Mutating an antibody against a molybdopterin synthase sulfur carrier subunit

The binder covers a surface made mostly of loops, where hydrophobic side chains sit among acidic ones and the chain ends in two glycines. This surface belongs to the sulfur carrier subunit of molybdopterin synthase from an unclassified Salinivibrio. All structures and binding outcomes here come from prediction, not from experiment.

The target sequence: MIEIRFFGLLRERIGESVISLEVPTPLPVSELIKHLIEQNTAFLWLNDLDVISAVNHTIVESDFSINKNDEVAFFPPVTGG

The starting antibody Fv, with its heavy and light variable domains: VH: QVQLVQSGAEVKKPGSSVKVSCKASGGSVFDQIISWVRQAPGQGLEWMGWIIAEYGLENYAQKFQGRVIITADESSNTAYMELNSLKSEDTAVYYCAKMLTGTTSSPRSTYGYALDIWGQGTMVTVSS VL: DIVLTQTPLSLPVSLGDQASISCRSSQSLLSADGNDYLHWYLQKPGQSPKLLIYKASNRFSGVPDRFSGSGSGTDFTLKISRVEAEDLGVYFCSQLNIYRPGTFGAGTKLELK

Numbering is sequential along each chain. Binder residues are marked heavy or light, and all others are the target's. Each step mutates the baseline, the best design so far.

At the start, heavy Tyr55 rests on the target's Phe75, Pro76 and Val78. Heavy Trp50 and Leu57 join light Ile98 and Tyr99 around the target's Ile59, and heavy Arg108 forms a salt bridge with its Asp50.

What happens on changing heavy leucine 57 to glutamate, proline 107 to serine and arginine 108 to asparagine, plus light arginine 100 to lysine? Computed binding goes down, and no reliable pose emerges. A charge replaces the leucine that lay against Ile59 and Phe75, and asparagine cannot form the salt bridge to Asp50. Either could contribute.

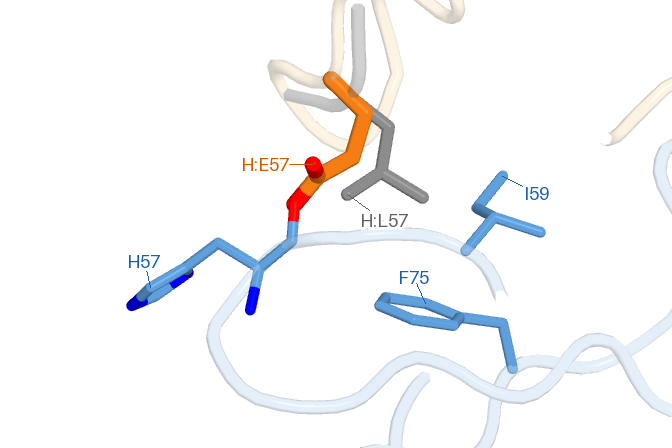
Heavy leucine 57 to glutamate, laid onto the earlier pose near His57, Ile59 and Phe75, with the old side chain gray, the new one orange and target residues blue. Dashes in these pictures mark polar contacts in a single prediction; some don't hold up in repeat predictions, and the text doesn't count them.

How about light alanine 56 to valine with light arginine 100 to glutamine? The pair is predicted to bind far better and becomes the baseline. Neither new residue holds a steady contact, and the arginine only grazed Glu61. The gains appear elsewhere: heavy Asp31 settles against Gly80 and Gly81, and heavy Gln32 hydrogen bonds to the Gly80 backbone. The contacts do not reveal how the mutations cause this.

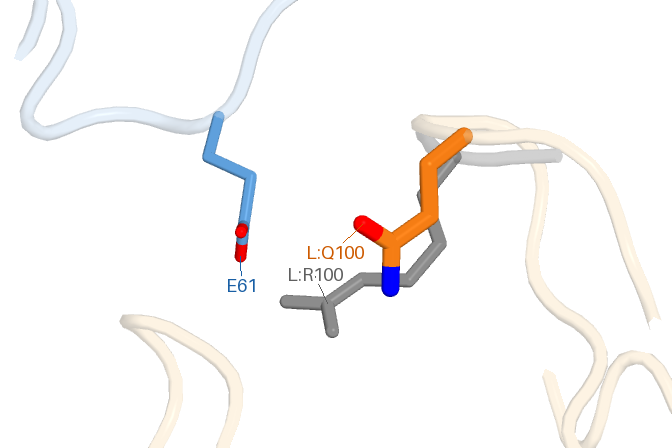
Light arginine 100 to glutamine, with the target's Glu61.

What comes of heavy aspartate 31 to asparagine and glutamine 32 to asparagine, with light serine 31 to leucine and alanine 32 to serine? This design outperforms the baseline in silico and replaces it. Heavy Asn31 keeps a backbone hydrogen bond to Gly80, while heavy Asn32 and Ser28 bond to the Gly81 backbone. At Glu61, light Leu31 trades a hydrogen bond for packing, and light Ser32 adds one. Glycine leaves its backbone accessible, so the extra bonds there may help, though no single mutation can be credited.

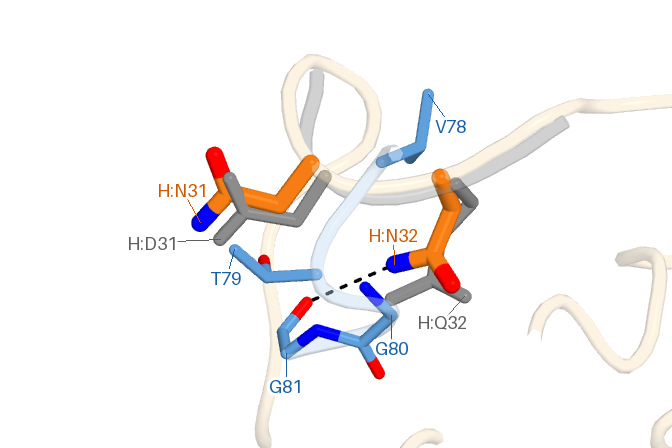
Heavy aspartate 31 and glutamine 32, each to asparagine, beside Val78, Thr79, Gly80 and Gly81.

What if heavy isoleucine 52 goes to tyrosine, leucine 57 to alanine, threonine 101 to serine and threonine 110 to lysine? The variant is far inferior by the score, with no dependable pose. Alanine and serine trim side chains that leaned on Ile59, Phe75 and Val78, while tyrosine may crowd a spot that isoleucine only brushed. Heavy Thr110 had bonded to Asp50 through its backbone, so lysine's role is unclear.

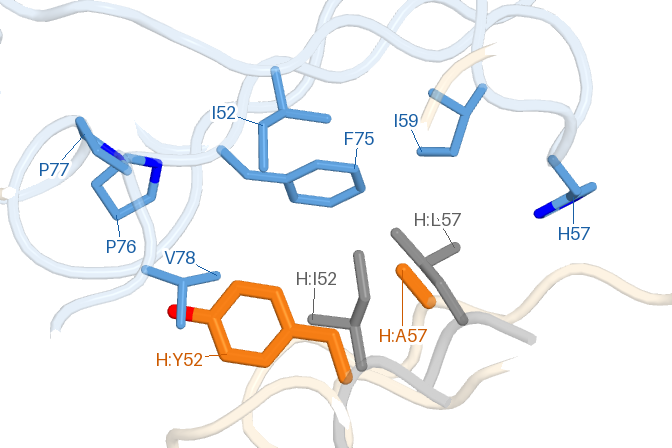
Heavy isoleucine 52 to tyrosine and leucine 57 to alanine, near Ile59, Phe75 and Val78.

How do heavy tyrosine 55 to arginine and tyrosine 111 to asparagine fare? They are predicted to be strongly deleterious, and the complex cannot be placed with confidence. Heavy Tyr55 lay on Phe75 and Pro76, and heavy Tyr111 on Pro77, each also bonding to the target's backbone. Aromatic rings pack well against proline, but this step cannot say which ring matters.

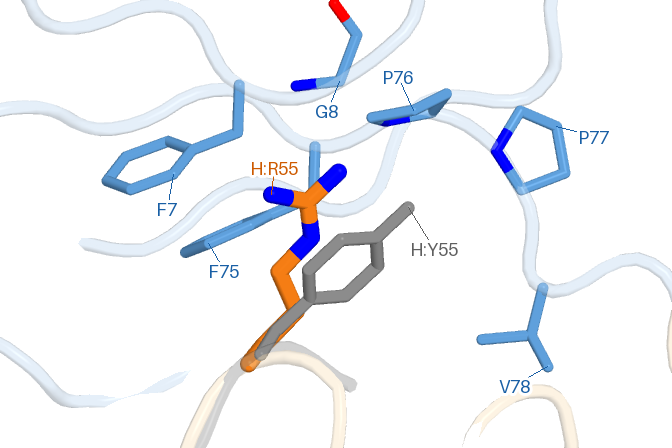
Heavy tyrosine 55 to arginine, laid onto the earlier pose near Phe75, Pro76 and Val78.

And heavy tyrosine 55 to leucine, paired with light isoleucine 98 to tryptophan? Computed binding goes down sharply, leaving the pose uncertain. Leucine is hydrophobic but has no hydroxyl to offer the Pro76 backbone. Tryptophan may also be too bulky where light Ile98 met the target's Ile52 and Ile59.

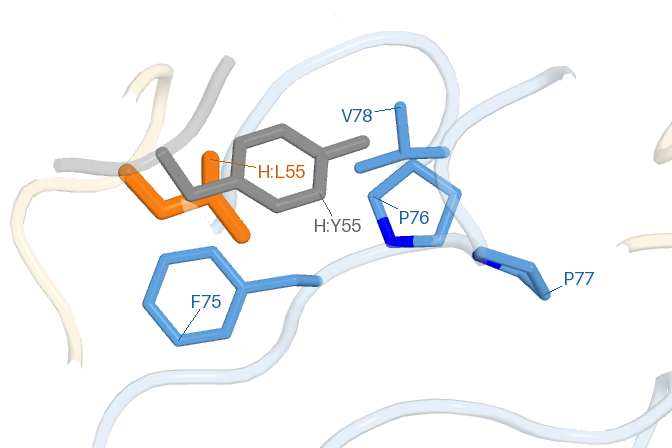
Heavy tyrosine 55 to leucine, with Phe75, Pro76, Pro77 and Val78.

What follows from heavy tyrosine 55 to glycine and tyrosine 111 to serine, with light leucine 31 to arginine and tyrosine 99 to phenylalanine? The design underperforms badly in silico. The pose shifts, heavy Gly55 only skims Phe7 and Phe75, and backbone bonds to Gly80 and Gly81 disappear. Light Phe99 preserves the tyrosine's packing, light Arg31 forms a salt bridge with Glu61, and heavy Ser111 bonds to Asp50, but these evidently do not compensate.

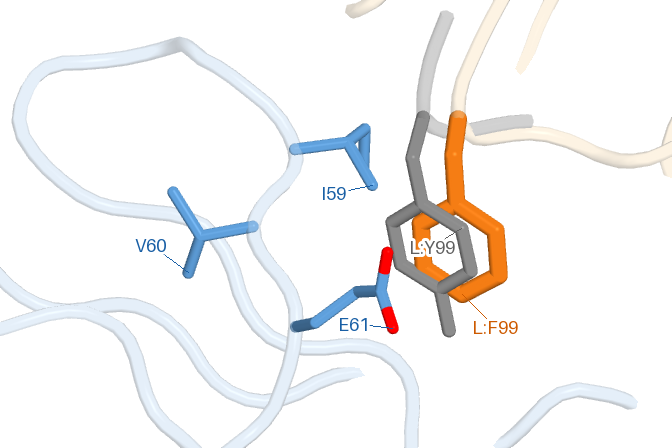
Light tyrosine 99 to phenylalanine, beside Ile59, Val60 and Glu61.

What about heavy tyrosine 55 to lysine, leucine 57 to isoleucine and arginine 108 to histidine, plus light isoleucine 98 to threonine? The set is predicted to bind far worse and yields no trustworthy pose. Lysine brings charge to Phe75, and threonine brings polarity to the target's Ile52 and Ile59, both plausibly poor matches. Histidine may also fall short of the Asn47 backbone, where heavy Arg108 bonds in this baseline.

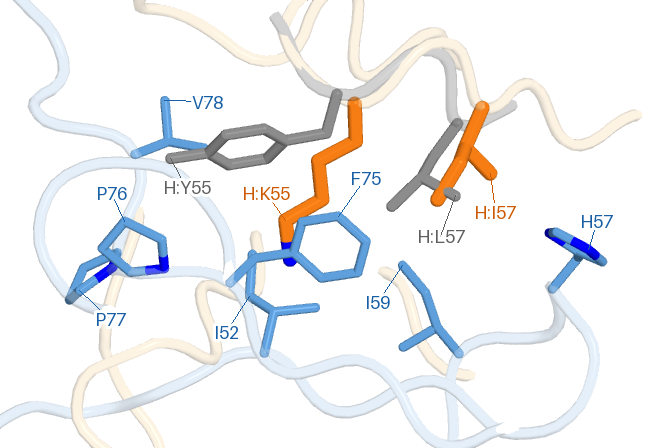
Heavy tyrosine 55 to lysine and leucine 57 to isoleucine, laid onto the earlier pose near Ile59, Phe75 and Pro76.

Where do heavy tyrosine 55 to valine and tyrosine 111 to phenylalanine lead? The result is far inferior by the score. Both new residues find packing, heavy Val55 on Phe7 and Phe75 and heavy Phe111 on the target's Asp50, Ile52 and Pro77. However, the tyrosines' bonds to the Pro76 and Val78 backbones go, as do backbone bonds to the terminal glycines. Hydrophobic contact alone seems insufficient to hold this tail.

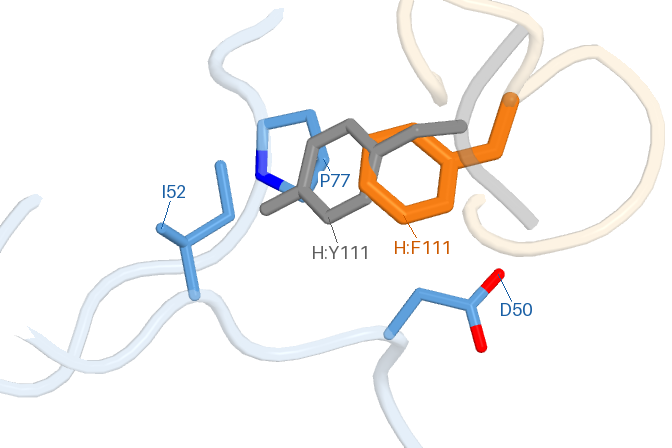
Heavy tyrosine 111 to phenylalanine, with the old binder laid onto the new pose near the target's Asp50, Ile52 and Pro77.

What is the effect of heavy asparagine 32 to glutamate, tryptophan 50 to phenylalanine and tyrosine 55 to histidine, with light isoleucine 98 to threonine? Computed binding drops steeply, and no convincing pose remains. Histidine retains a ring but may lack tyrosine's reach to Pro76. Two side chains around Ile59 also shrink, and glutamate puts negative charge near the target's C-terminus, so the cause is unresolved.

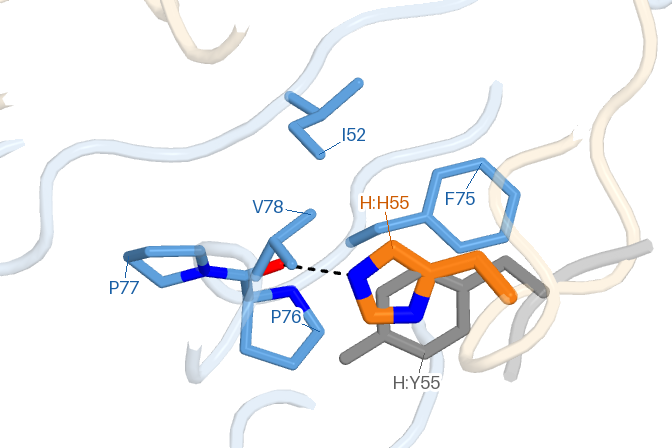
Heavy tyrosine 55 to histidine, near Phe75, Pro76 and Val78.

What happens with heavy tyrosine 111 to serine and light glutamine 100 to arginine? The pair is predicted to be beneficial and becomes the baseline. The restored light Arg100 now forms a salt bridge with Glu61. Heavy Ser111 gives up the Pro77 packing and Val78 bond, and two bonds to Gly81 go, but heavy Tyr55 regains contact with Val78. The salt bridge may drive the gain, and the ring at heavy 111 appears dispensable here.

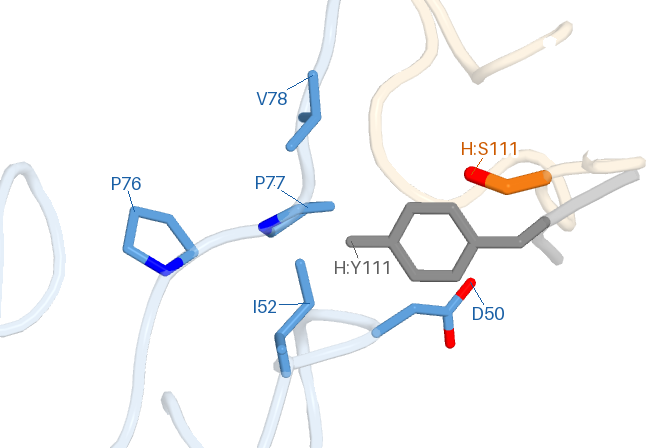
Heavy tyrosine 111 to serine, with Asp50, Pro77 and Val78.

How does the design respond to heavy leucine 57 to tyrosine and arginine 108 to tyrosine? The change is predicted to be neutral, so the baseline stays. Heavy Tyr57 keeps Ile59 and Phe75 and extends to Ala54, His57 and Thr58. Heavy Tyr108 exchanges bonds to the Asn47 and Asp48 backbones for packing on Leu49. Bonds to Gly81 return while heavy Trp50 loses Ile59, so gains and losses may cancel.

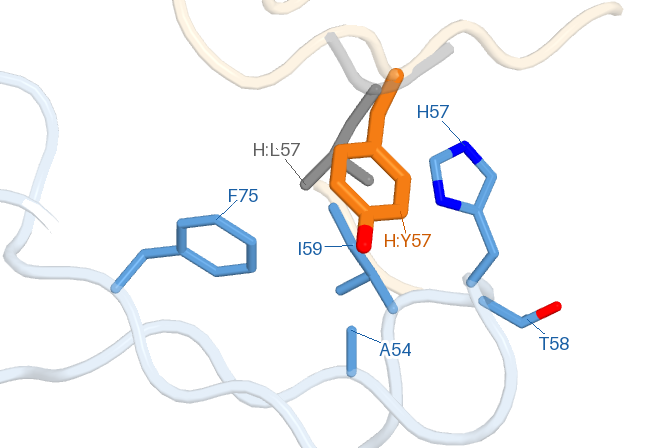
Heavy leucine 57 to tyrosine, beside Ala54, His57, Thr58, Ile59 and Phe75.

What of heavy threonine 103 to asparagine with light leucine 31 to valine? The variant is about level by the score and is not adopted. Light Val31 packs against Glu61 as leucine did, and heavy 103 loses only a faint touch on Thr79. Heavy Thr101 also drops its bond to the Val78 backbone, with little apparent cost.

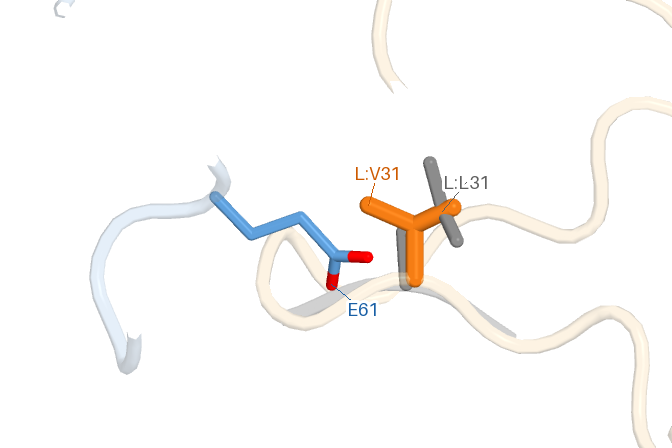
Light leucine 31 to valine, with the target's Glu61.

What if heavy tryptophan 50 becomes phenylalanine, serine 109 alanine and serine 111 phenylalanine, while light leucine 31 becomes tryptophan? This underperforms in silico by a wide margin. Heavy Phe50 still meets Ile59, heavy Ala109 still grazes Asp50, and light Trp31 still meets Glu61. But heavy Phe111 now lies against charged Asp50, heavy Tyr55 loses Val78, and light Ser32 loses its backbone bond to Glu61. The added bulk may disturb neighboring contacts.

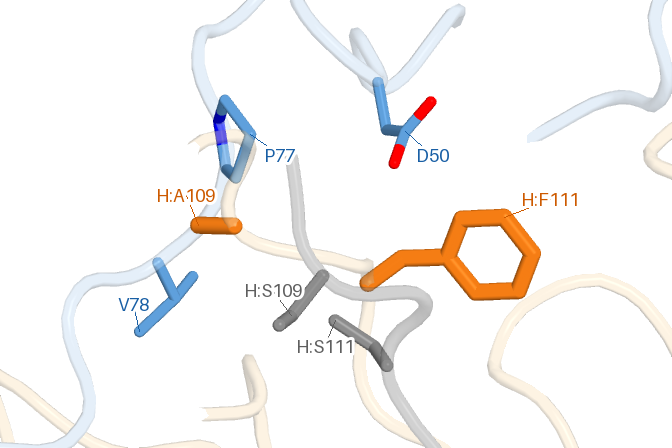
Heavy serine 111 to phenylalanine and serine 109 to alanine, near Asp50, Pro77 and Val78.

How do light tyrosine 99 to methionine and arginine 100 to lysine compare? They are predicted to bind worse. Lysine preserves the salt bridge with Glu61, but methionine touches only Glu61, where the tyrosine also covered Ile59 and Val60. Losing that broad ring is the likelier cause.

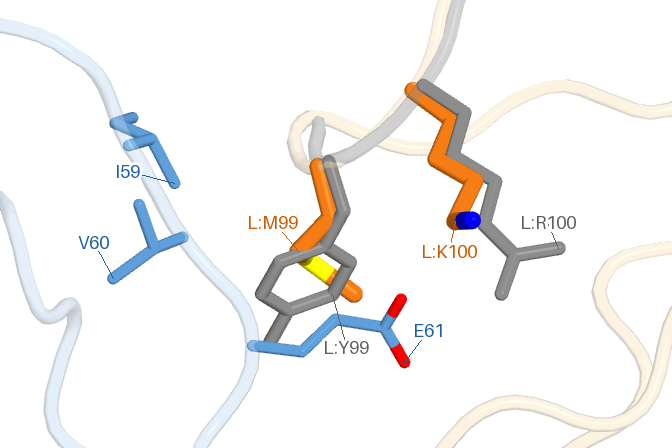
Light tyrosine 99 to methionine and arginine 100 to lysine, beside Ile59, Val60 and Glu61.

What results from heavy isoleucine 33 to valine and tyrosine 55 to leucine, with light serine 32 to glycine and arginine 100 to isoleucine? Computed binding goes far down, without a settled pose. The heavy mutations shorten two side chains touching Val78, and the light ones remove a hydroxyl and a positive charge that engaged Glu61. Both regions probably suffer.

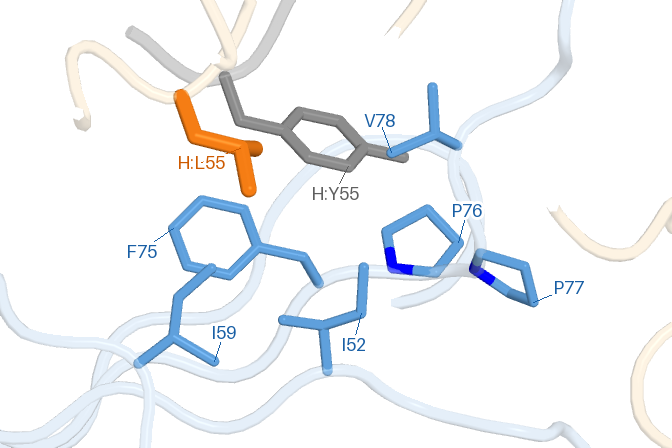
Heavy tyrosine 55 to leucine, near Ile59, Phe75, Pro76 and Val78.

What about heavy asparagine 31 to aspartate, isoleucine 52 to alanine and tyrosine 55 to serine, plus light tyrosine 99 to arginine? The combination is predicted to be highly deleterious, and its placement is unreliable. Serine has a hydroxyl but is probably too short to replace tyrosine at Pro76. Arginine could suit Glu61, yet it is a poor substitute for a ring over Ile59 and Val60.

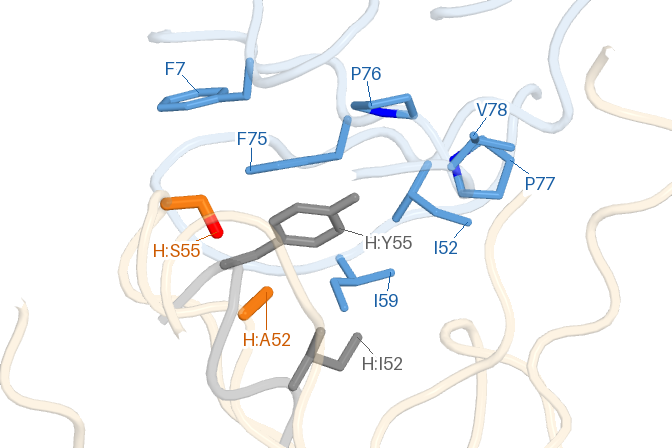
Heavy tyrosine 55 to serine and isoleucine 52 to alanine, with Ile59, Phe75, Pro76 and Val78.

And heavy tyrosine 55 to arginine, arginine 108 to serine and serine 109 to arginine, with light tyrosine 99 to histidine? The design is predicted to bind far worse, with no credible pose. Moving the arginine along its loop could abandon the bonds to Asn47 and Asp48, and two tyrosines that covered hydrophobic residues give way to more polar side chains.

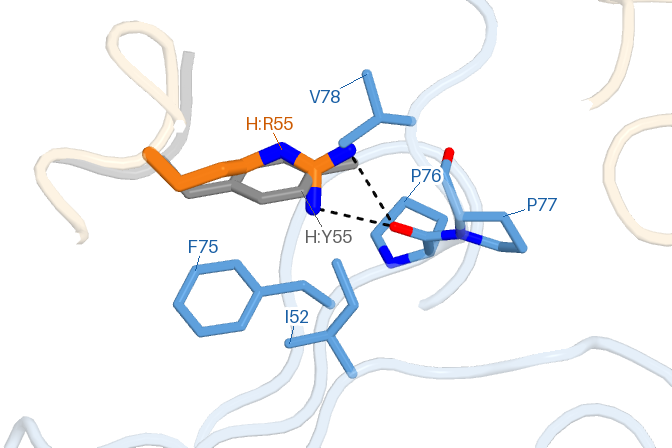
Heavy tyrosine 55 to arginine, near Phe75, Pro76, Pro77 and Val78.

The best design overall is the baseline set by heavy tyrosine 111 to serine and light glutamine 100 to arginine. It has a confidently modelled interface and is predicted to bind far better than the start, from which it differs by heavy Asn31, Asn32 and Ser111 and light Leu31, Ser32 and Val56.

Its sequence: VH: QVQLVQSGAEVKKPGSSVKVSCKASGGSVFNNIISWVRQAPGQGLEWMGWIIAEYGLENYAQKFQGRVIITADESSNTAYMELNSLKSEDTAVYYCAKMLTGTTSSPRSTSGYALDIWGQGTMVTVSS VL: DIVLTQTPLSLPVSLGDQASISCRSSQSLLLSDGNDYLHWYLQKPGQSPKLLIYKVSNRFSGVPDRFSGSGSGTDFTLKISRVEAEDLGVYFCSQLNIYRPGTFGAGTKLELK

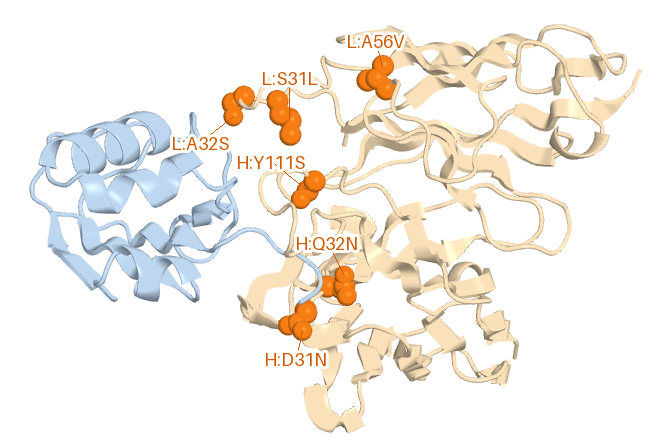
The whole final complex, with the target pale blue, the binder pale orange and side chains that differ from the start as orange spheres.

The predictions favor a tyrosine at heavy 55, covering the target's Phe75, Pro76 and Val78 while bonding to the Pro76 backbone. Every variant replacing it does far worse, although none changes it alone. Around Ile59 they favor hydrophobic side chains: heavy Trp50, leucine or perhaps tyrosine at heavy 57, light Ile98 and a broad ring at light 99.

At Glu61, the favored partners are a small hydrogen bond donor at light 32 and a positive charge at light 100, with leucine or valine at light 31. The target's tail is held by heavy Ile33 and Thr101 on Val78, and by hydrogen bonds from heavy Asn31 and Thr104 to Thr79, Gly80 and Gly81. Heavy Arg108 reaches Asn47 and Asp48 but appears replaceable by tyrosine.

The predictions argue against shrinking or charging the side chains over Ile59 and Phy75's hydrophobic patch, and against loosening the hold on the tail. They also caution against adding bulk at heavy 111 and light 31 together, though those mutations are never tested apart from others.